Client: The target is endoribonuclease YbeY from a Nitrospirota bacterium.

Target sequence: MVIIRNLQRRVRINREYLHQCLELVLERLKLDRVEIGILLVNDLRSKELNRTHRGKDQPTDVLSFPLYNSLKEIREALKNNIYQEDLPIGDVVVNLHQAERQANQYGLSLQEETLRLLIHGVLHLIGYDHEGPKNKARAMFSKQRELLNALKKVV

Starting binder: SIFEIIEEIIDTFYARMLKAVRKLEEVAESKNGGDDKKKIKIFAKILKKAVKNQIENLEKFLREELPEEEAEKFIEILNKYKEELLKEIKKFI

Here is the predicted structure of the unmutated complex.
């Protein structure tokens, strides 16, 4: 189950399209019994909060807040879930204002760029990481590309 | 503001975990609760680990992203929620 909350009014986005795409992503990952939260925001500028210690003044485009450390832990929790409700696994926060700027830079639609960021965030929720060993980073990028391509064929 | 977004993330985490605790209570009190006692205990242990992991990850995020003063304010709230949640979860372990 995908729960989208829109916390900004500056950028128009087709939330139903994003919802449908993310439900298909969860199904393809065999995670149709989980719950994820999506927060659509603007103004995640690192300049205002963490200043410049990250080396850039660009606003953050996506953040992930996982409840579990890996897909293996999520699957164990699902196996032992005694509720009829979906298991929460975390939230993804997307800065739509930054996504719009990036879409314009890359020559993509806003929906395409936002979906790319959301898939990236979902992969982090289930324990993918591109900062670790190179084989794990390649696995993450390969999986992200696979999911994006699968969505282009269906939606 | 990022502070409002952080508040939303923290409050959503607390509400989700508290809801999961209330569902444990519901199942334990149902006429089938005795039959599920082992699964209730296993899932309560999983929830306990998830609470600890999320609090640890949020504290790390707050210390990295916010000035120390603001990070400590949110960490105090997280520790209060952690104590409340773990107290309730331990009833099923």
């Amino acid at each position: 189950m995908v729960i989208i909350r829109n916390l900004q009014r500056r950028v128009r986005i087709n939330r139903e399209y994003l919802h449908q795409c993310l439900e298909l992503v969860l199904e393809r990952l065999k995670l149709d019994r989980v719950e994820i939260g999506i927060l659509l925001v603007n103004d995640l500028r690192s300049k205002e909060l963490n200043r410049t210690h990250r080396g850039k003044d660009q606003p953050t485009d996506v953040l992930s807040f996982p409840l579990y450390n890996s897909l293996k832990e999520i699957r164990e929790a699902l196996k032992n879930n005694i509720y009829q409700e979906d298991l929460p696994i975390g939230d993804v926060v997307v800065n739509l204002h930054q996504a719009e700027r990036q879409a314009n830079q890359y020559g993509l639609s806003l929906q395409e760029e936002t979906l790319r960021l959301l898939i990236h965030g979902v992969l982090h929720l289930i324990g993918y990481d591109h900062e670790g060993p190179k084989n794990k980073a390649r696995a993450m990028f390969s999986k992200q590309r696979e999911l994006l391509n699968a969505l282009k064929k269906v939606v | 503001s990022i502070f409002e977004i952080i508040e939303e993330i923290i409050d959503t985490f607390y509400a989700r975990m508290l809801k999961a605790v209330r569902k444990l209570e519901e199942v334990a009190e149902s006429k089938n609760g005795g039959d599920d006692k082992k699964k209730i205990k296993i899932f309560a242990k999983i929830l306990k680990k998830a609470v600890k992991n999320q609090i640890e990850n949020l504290e790390k995020f707050l210390r990295e992203e916010l000035p120390e003063e603001e990070a400590e304010k949110f960490i105090e709230i997280l520790n209060k929620y952690k104590e409340e949640l773990l107290k309730e979860i331990k009833k099923f372990i």

Consultant: Every structure and binding outcome here is a prediction from modeled complexes, not a measurement.

Client: What do Glu64Val and Glu65Asp do in the binder's second helix?

Consultant: Together they are predicted to be neutral, so the parent sequence stays. Position 64 loses a backbone hydrogen bond with target His53, and position 65 trades its hydrogen bond to target Asn50 for contact with Leu49. Neither bond appears essential.

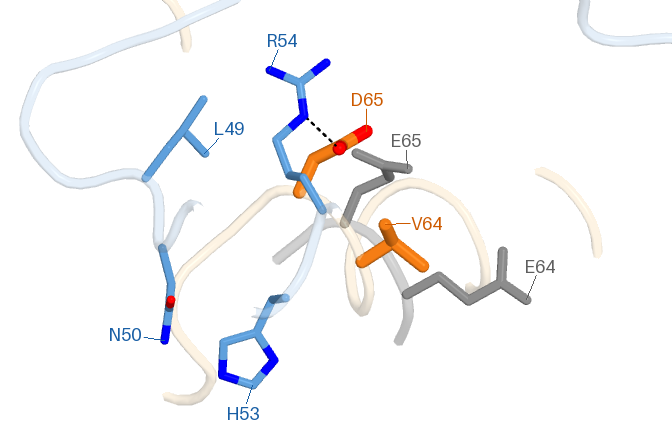
Glu64Val and Glu65Asp near target Leu49, Asn50 and His53, with old side chains gray, new ones orange and target residues blue. Throughout, dashed lines are the polar contacts of just the one model drawn; the text goes by what most predictions agree on, which may be fewer bonds.

Client: What about Thr12Arg in the first helix, with Val51Ile in the second?

Consultant: This pair is predicted to stabilize the complex and becomes the parent sequence. Thr12 only grazes target Arg5 and Asp91, whereas arginine reaches Asp91 to form a salt bridge, despite the like charge of Arg5 nearby. Position 51 has no lasting target contact either way. The bridge is a plausible explanation, but neither mutation is tested alone.

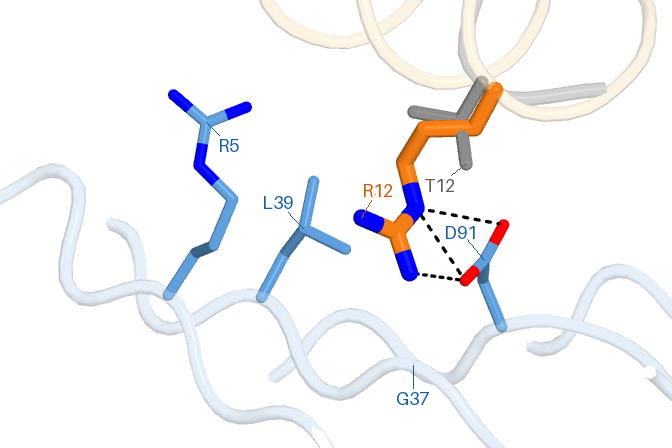
Thr12Arg beside target Arg5 and Asp91.

Client: And Ile42Thr with Glu64Asp, both in the second helix?

Consultant: The prediction is essentially unchanged, and neither is kept. Threonine rests against target Asn80 as isoleucine does, so that polar neighbor seems to accept either. Position 64 merely goes from brushing target Arg51 to brushing His53.

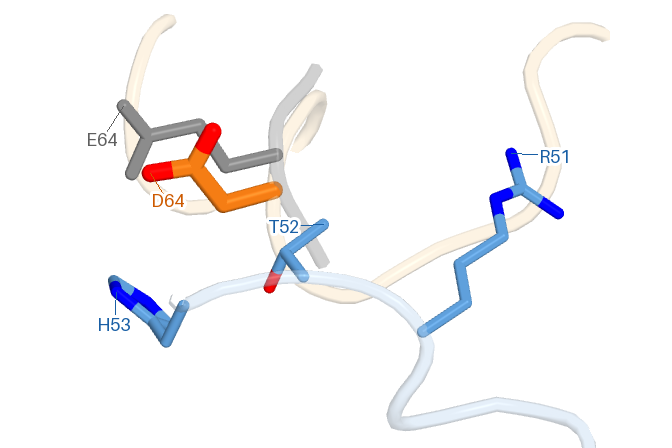
Glu64Asp near target Arg51 and His53.

Client: How do Leu24Lys and Glu65Leu fare?

Consultant: They underperform in silico and are dropped. In the first helix, Leu24 lies against target Ile82; lysine instead meets Tyr83, adding a backbone hydrogen bond. Position 65 touches target Leu49 before and after. Placing a charge beside hydrophobic Ile82 may be costly, though the pairing leaves that uncertain.

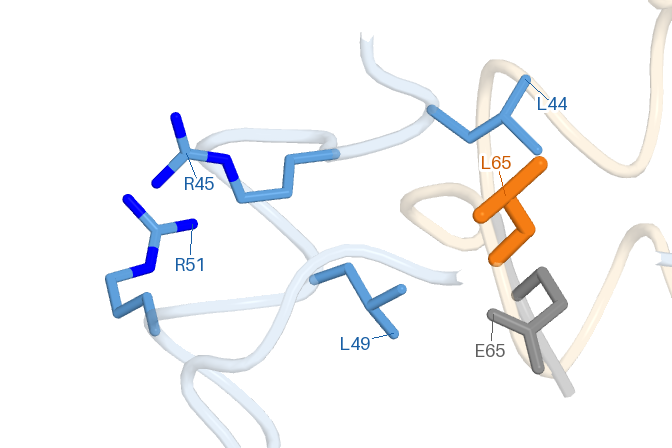
Glu65Leu near target Leu44 and Leu49.

Client: Suppose two binder aromatics are replaced, with Phe13Asn and Phe61Val.

Consultant: That is predicted to be neutral, leaving the parent sequence in place. Asn13 still meets target Leu67, while Val61 keeps target Phe65 but loses Leu63. New contacts elsewhere, including binder Asn57 with target Pro66, may compensate for the smaller side chains.

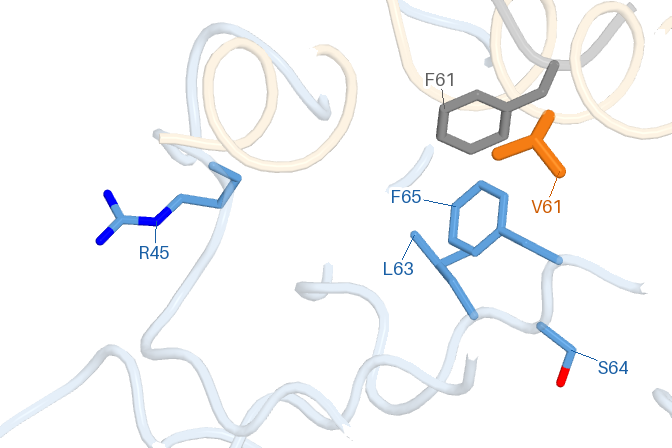
Phe61Val beside target Leu63 and Phe65.

Client: What happens with Ile9Phe and Ala50Asn?

Consultant: The design comes out far behind in the prediction and is discarded. In the first helix, Ile9 nestles against target Leu39, Phe65 and Asp91. Phenylalanine loses Leu39 and extends toward Leu67 and Gly90. In the second, Asn50 gives up most of alanine's contact with target Tyr68. The binder shifts position, suggesting that one or both sites lack room for a larger residue.

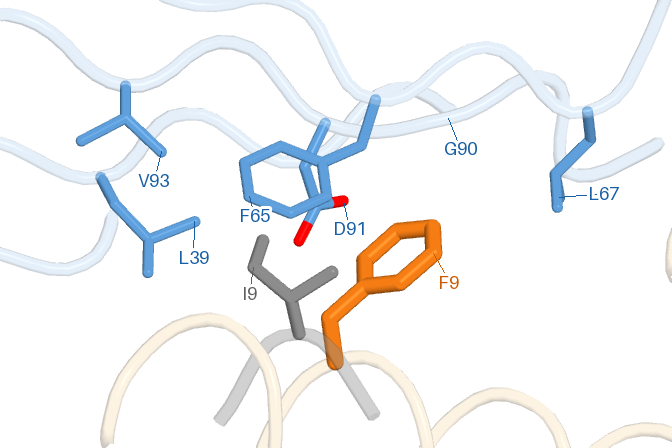
Ile9Phe among target Leu39, Phe65, Leu67 and Asp91.

Client: What about Ile5Val and Val27Thr, toward opposite ends of the first helix?

Consultant: They make no real difference in silico, so the parent sequence stands. Val5 retains the hydrophobic contacts with target Val41 and Val93 and adds Leu44. Polar Thr27 only skims target Ile82, which valine contacts more fully, without an evident net cost.

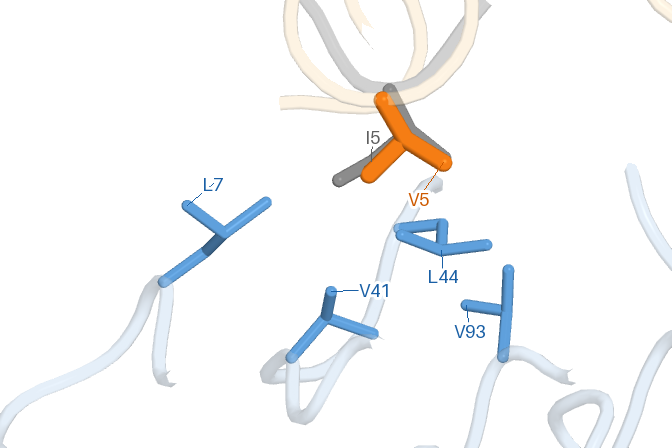
Ile5Val beside target Val41, Leu44 and Val93.

Client: And Ala20Asp with Val27Trp, in that same helix?

Consultant: This version is expected to be a weaker binder and is set aside. Ala20 hardly reaches target Tyr83, while aspartate presses against it and forms a hydrogen bond. Trp27 keeps valine's contact with target Ile82. Those contacts do not explain the decline, though extra bulk or the cost of pulling water off aspartate might.

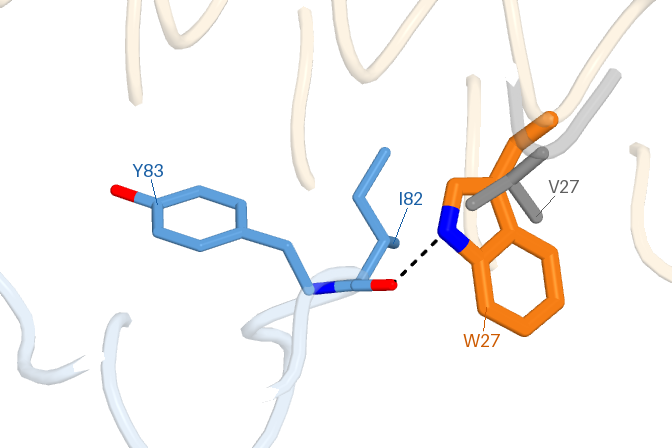
Val27Trp near target Ile82 and Tyr83.

Client: What do Ile46Arg and Leu58Arg do in the second helix?

Consultant: They are predicted to destabilize the complex, so both are dropped. Position 46 moves from target Glu76 and Ala77 to Asn80. Leu58 lies against target Phe65; arginine instead hydrogen-bonds to its backbone, touches Leu67 and forms a salt bridge with Asp91. The binder shifts, and its Lys19 loses the bridge to target Glu85. The new polar links apparently cannot make up for the original packing.

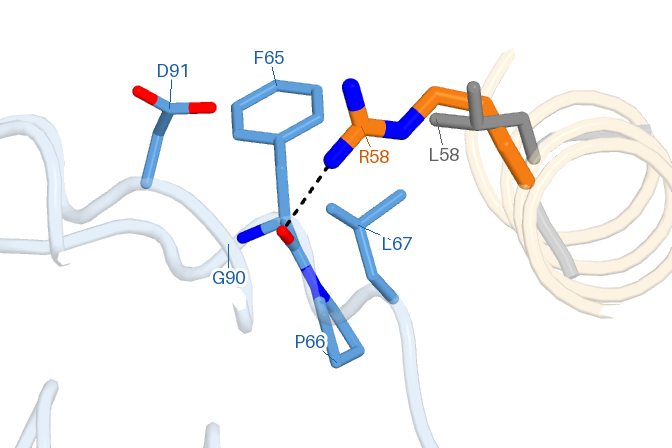
Leu58Arg near target Phe65, Leu67 and Asp91, with the old binder laid onto the new pose.

Client: How about Lys19Ile and Leu24Ala?

Consultant: These come out level in the prediction and are not adopted. Position 19 loses its salt bridge to target Glu85, and Ala24 exchanges contact with target Ile82 for a backbone hydrogen bond with Tyr83. Both original contacts look dispensable, so losing Ile82 is unlikely by itself to explain the round with Leu24Lys.

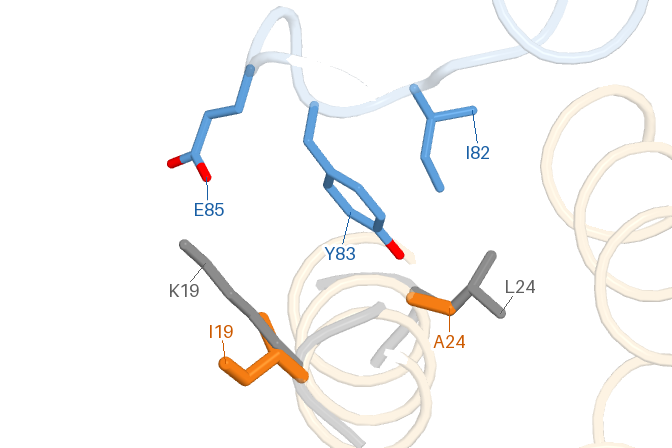
Lys19Ile and Leu24Ala near target Ile82, Tyr83 and Glu85.

Client: What if Arg12Thr restores the starting residue, alongside Glu65Met?

Consultant: The combination is predicted to be neutral, and the parent sequence keeps Arg12. Threonine loses the bridge to target Asp91 but replaces the like-charge encounter with Arg5 with a hydrogen bond. Met65 reaches target Leu44 and Arg45 instead of Leu49. Either these contacts compensate, or the bridge matters less than it first seemed.

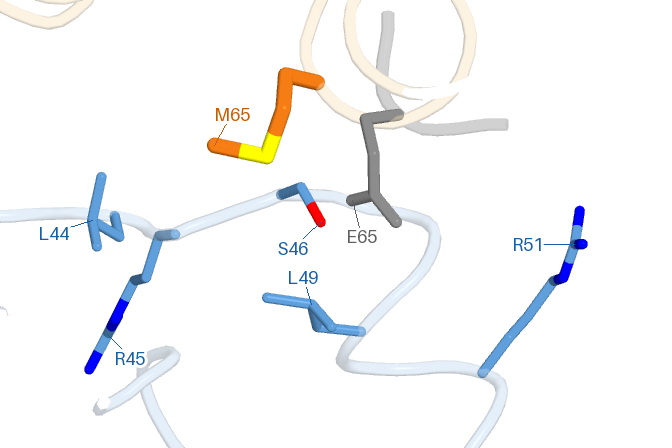
Glu65Met near target Leu44, Arg45 and Leu49.

Client: What comes of Phe13Tyr and Glu64Asn?

Consultant: The prediction marks them as deleterious, and they are dropped. Tyr13 keeps target Leu67 and adds hydrogen bonds to Asp91 and the Phe65 backbone, while position 64 remains marginal. The binder shifts, and its Ile9 loses target Asp91. Since smaller, polar asparagine is tolerated at 13, I suspect the extra reach of the hydroxyl, although Asn64 could contribute.

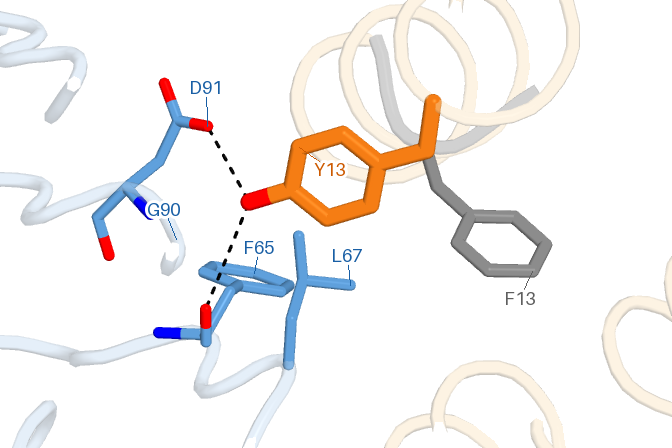
Phe13Tyr among target Phe65, Leu67, Gly90 and Asp91.

Client: And Ala20Leu with Phe61Leu?

Consultant: They come out behind in the prediction, so the parent sequence holds. Leu20 contacts target Pro88, where alanine only brushes Tyr83. Leu61 keeps target Phe65 and loses Leu63, but so does valine in a neutral round. Suspicion therefore falls on enlarging position 20, as with aspartate, though neither replacement there is isolated.

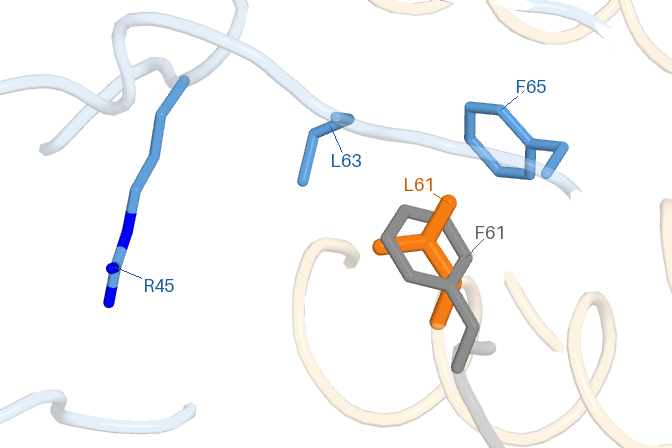
Phe61Leu beside target Leu63 and Phe65.

Client: What does Ile5Val do when paired with Lys49Leu?

Consultant: It neither outperforms nor underperforms in silico, and neither mutation is kept. Val5 again adds target Leu44 to Val41 and Val93. In the second helix, Leu49 cannot make lysine's salt bridge with target Glu73 and finds no stable partner, suggesting that this bridge contributes little.

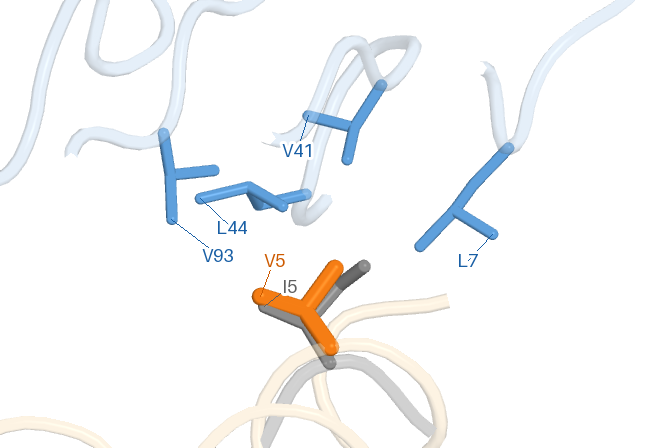
Ile5Val near target Leu7, Val41, Leu44 and Val93.

Client: How do Arg16Lys and Lys39Glu compare?

Consultant: They are expected to bind about as well as the parent sequence, which stays. In the first helix, Arg16 bridges target Glu35 and Asp91 and touches Pro88; lysine loses only Glu35. In the second, Glu39 largely gives up lysine's contact with target Ile82. Retaining a positive charge near Asp91 may be sufficient.

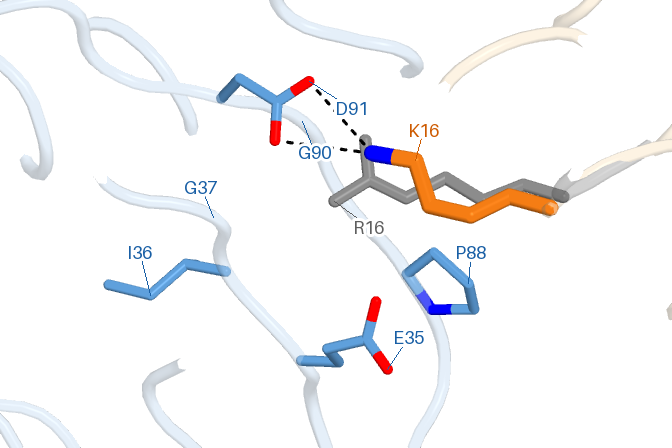
Arg16Lys near target Glu35, Pro88 and Asp91.

Client: What about Val27Ile and Gln54Met?

Consultant: This design outperforms in silico and becomes the parent sequence. Ile27 maintains contact with target Ile82 using a slightly larger hydrophobic side chain. In the second helix, Gln54 touches target Leu67, while methionine covers both Leu67 and Phe65. Replacing a polar amide with a flexible, nonpolar chain plausibly suits that greasy patch, though the credit belongs to the pair.

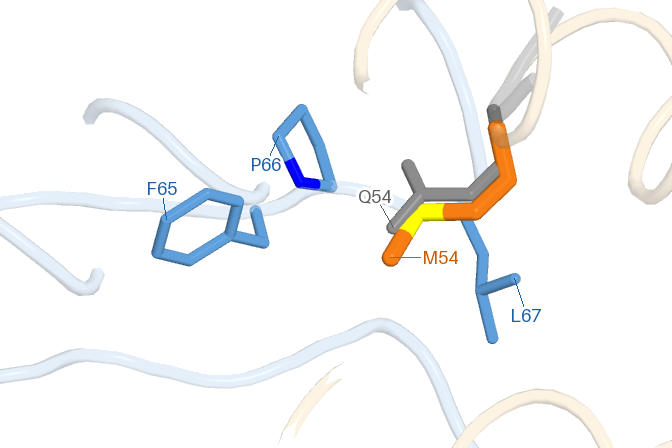
Gln54Met beside target Phe65, Pro66 and Leu67.

Client: Which design is best overall?

Consultant: The one carrying Thr12Arg, Val27Ile, Val51Ile and Gln54Met. It is expected to be a stronger binder than the starting design, and its interface is modeled with confidence.

Final binder: SIFEIIEEIIDRFYARMLKAVRKLEEIAESKNGGDDKKKIKIFAKILKKAIKNMIENLEKFLREELPEEEAEKFIEILNKYKEELLKEIKKFI

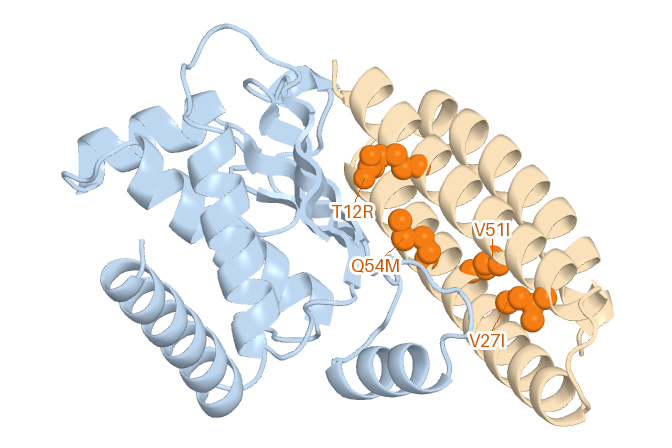
The whole final complex, with the target pale blue, the binder pale orange and side chains that differ from the start as orange spheres.

Client: So what does this target want from a binder?

Consultant: The predictions favor well-fitted hydrophobic side chains around target Phe65 and Leu67, supplied by binder Ile9, Phe13, Met17, Met54, Leu58 and Phe61, with smaller residues tolerated at 13 and 61. Isoleucine or valine at binder position 5 suits target Val41 and Val93. Further along, binder Ile27, Ile40 and Phe43 gather around target Ile82, Ile46 meets target Ala77, and Ala50 fits against target Tyr68.

Positive charge near target Asp91 also looks suitable, from arginine or lysine at binder position 16 and possibly Arg12. The salt bridges from binder positions 19 and 49 appear optional, and 64 and 65 accept some variety.

The predictions argue against enlarging binder positions 9, 20 or 50, and against tyrosine at 13, lysine at 24, tryptophan at 27 or arginine at 46 and 58. Because the mutations come in pairs, each warning is provisional. Overall, the models favor modest improvements in packing over added hydrogen bonds or salt bridges that displace the binder.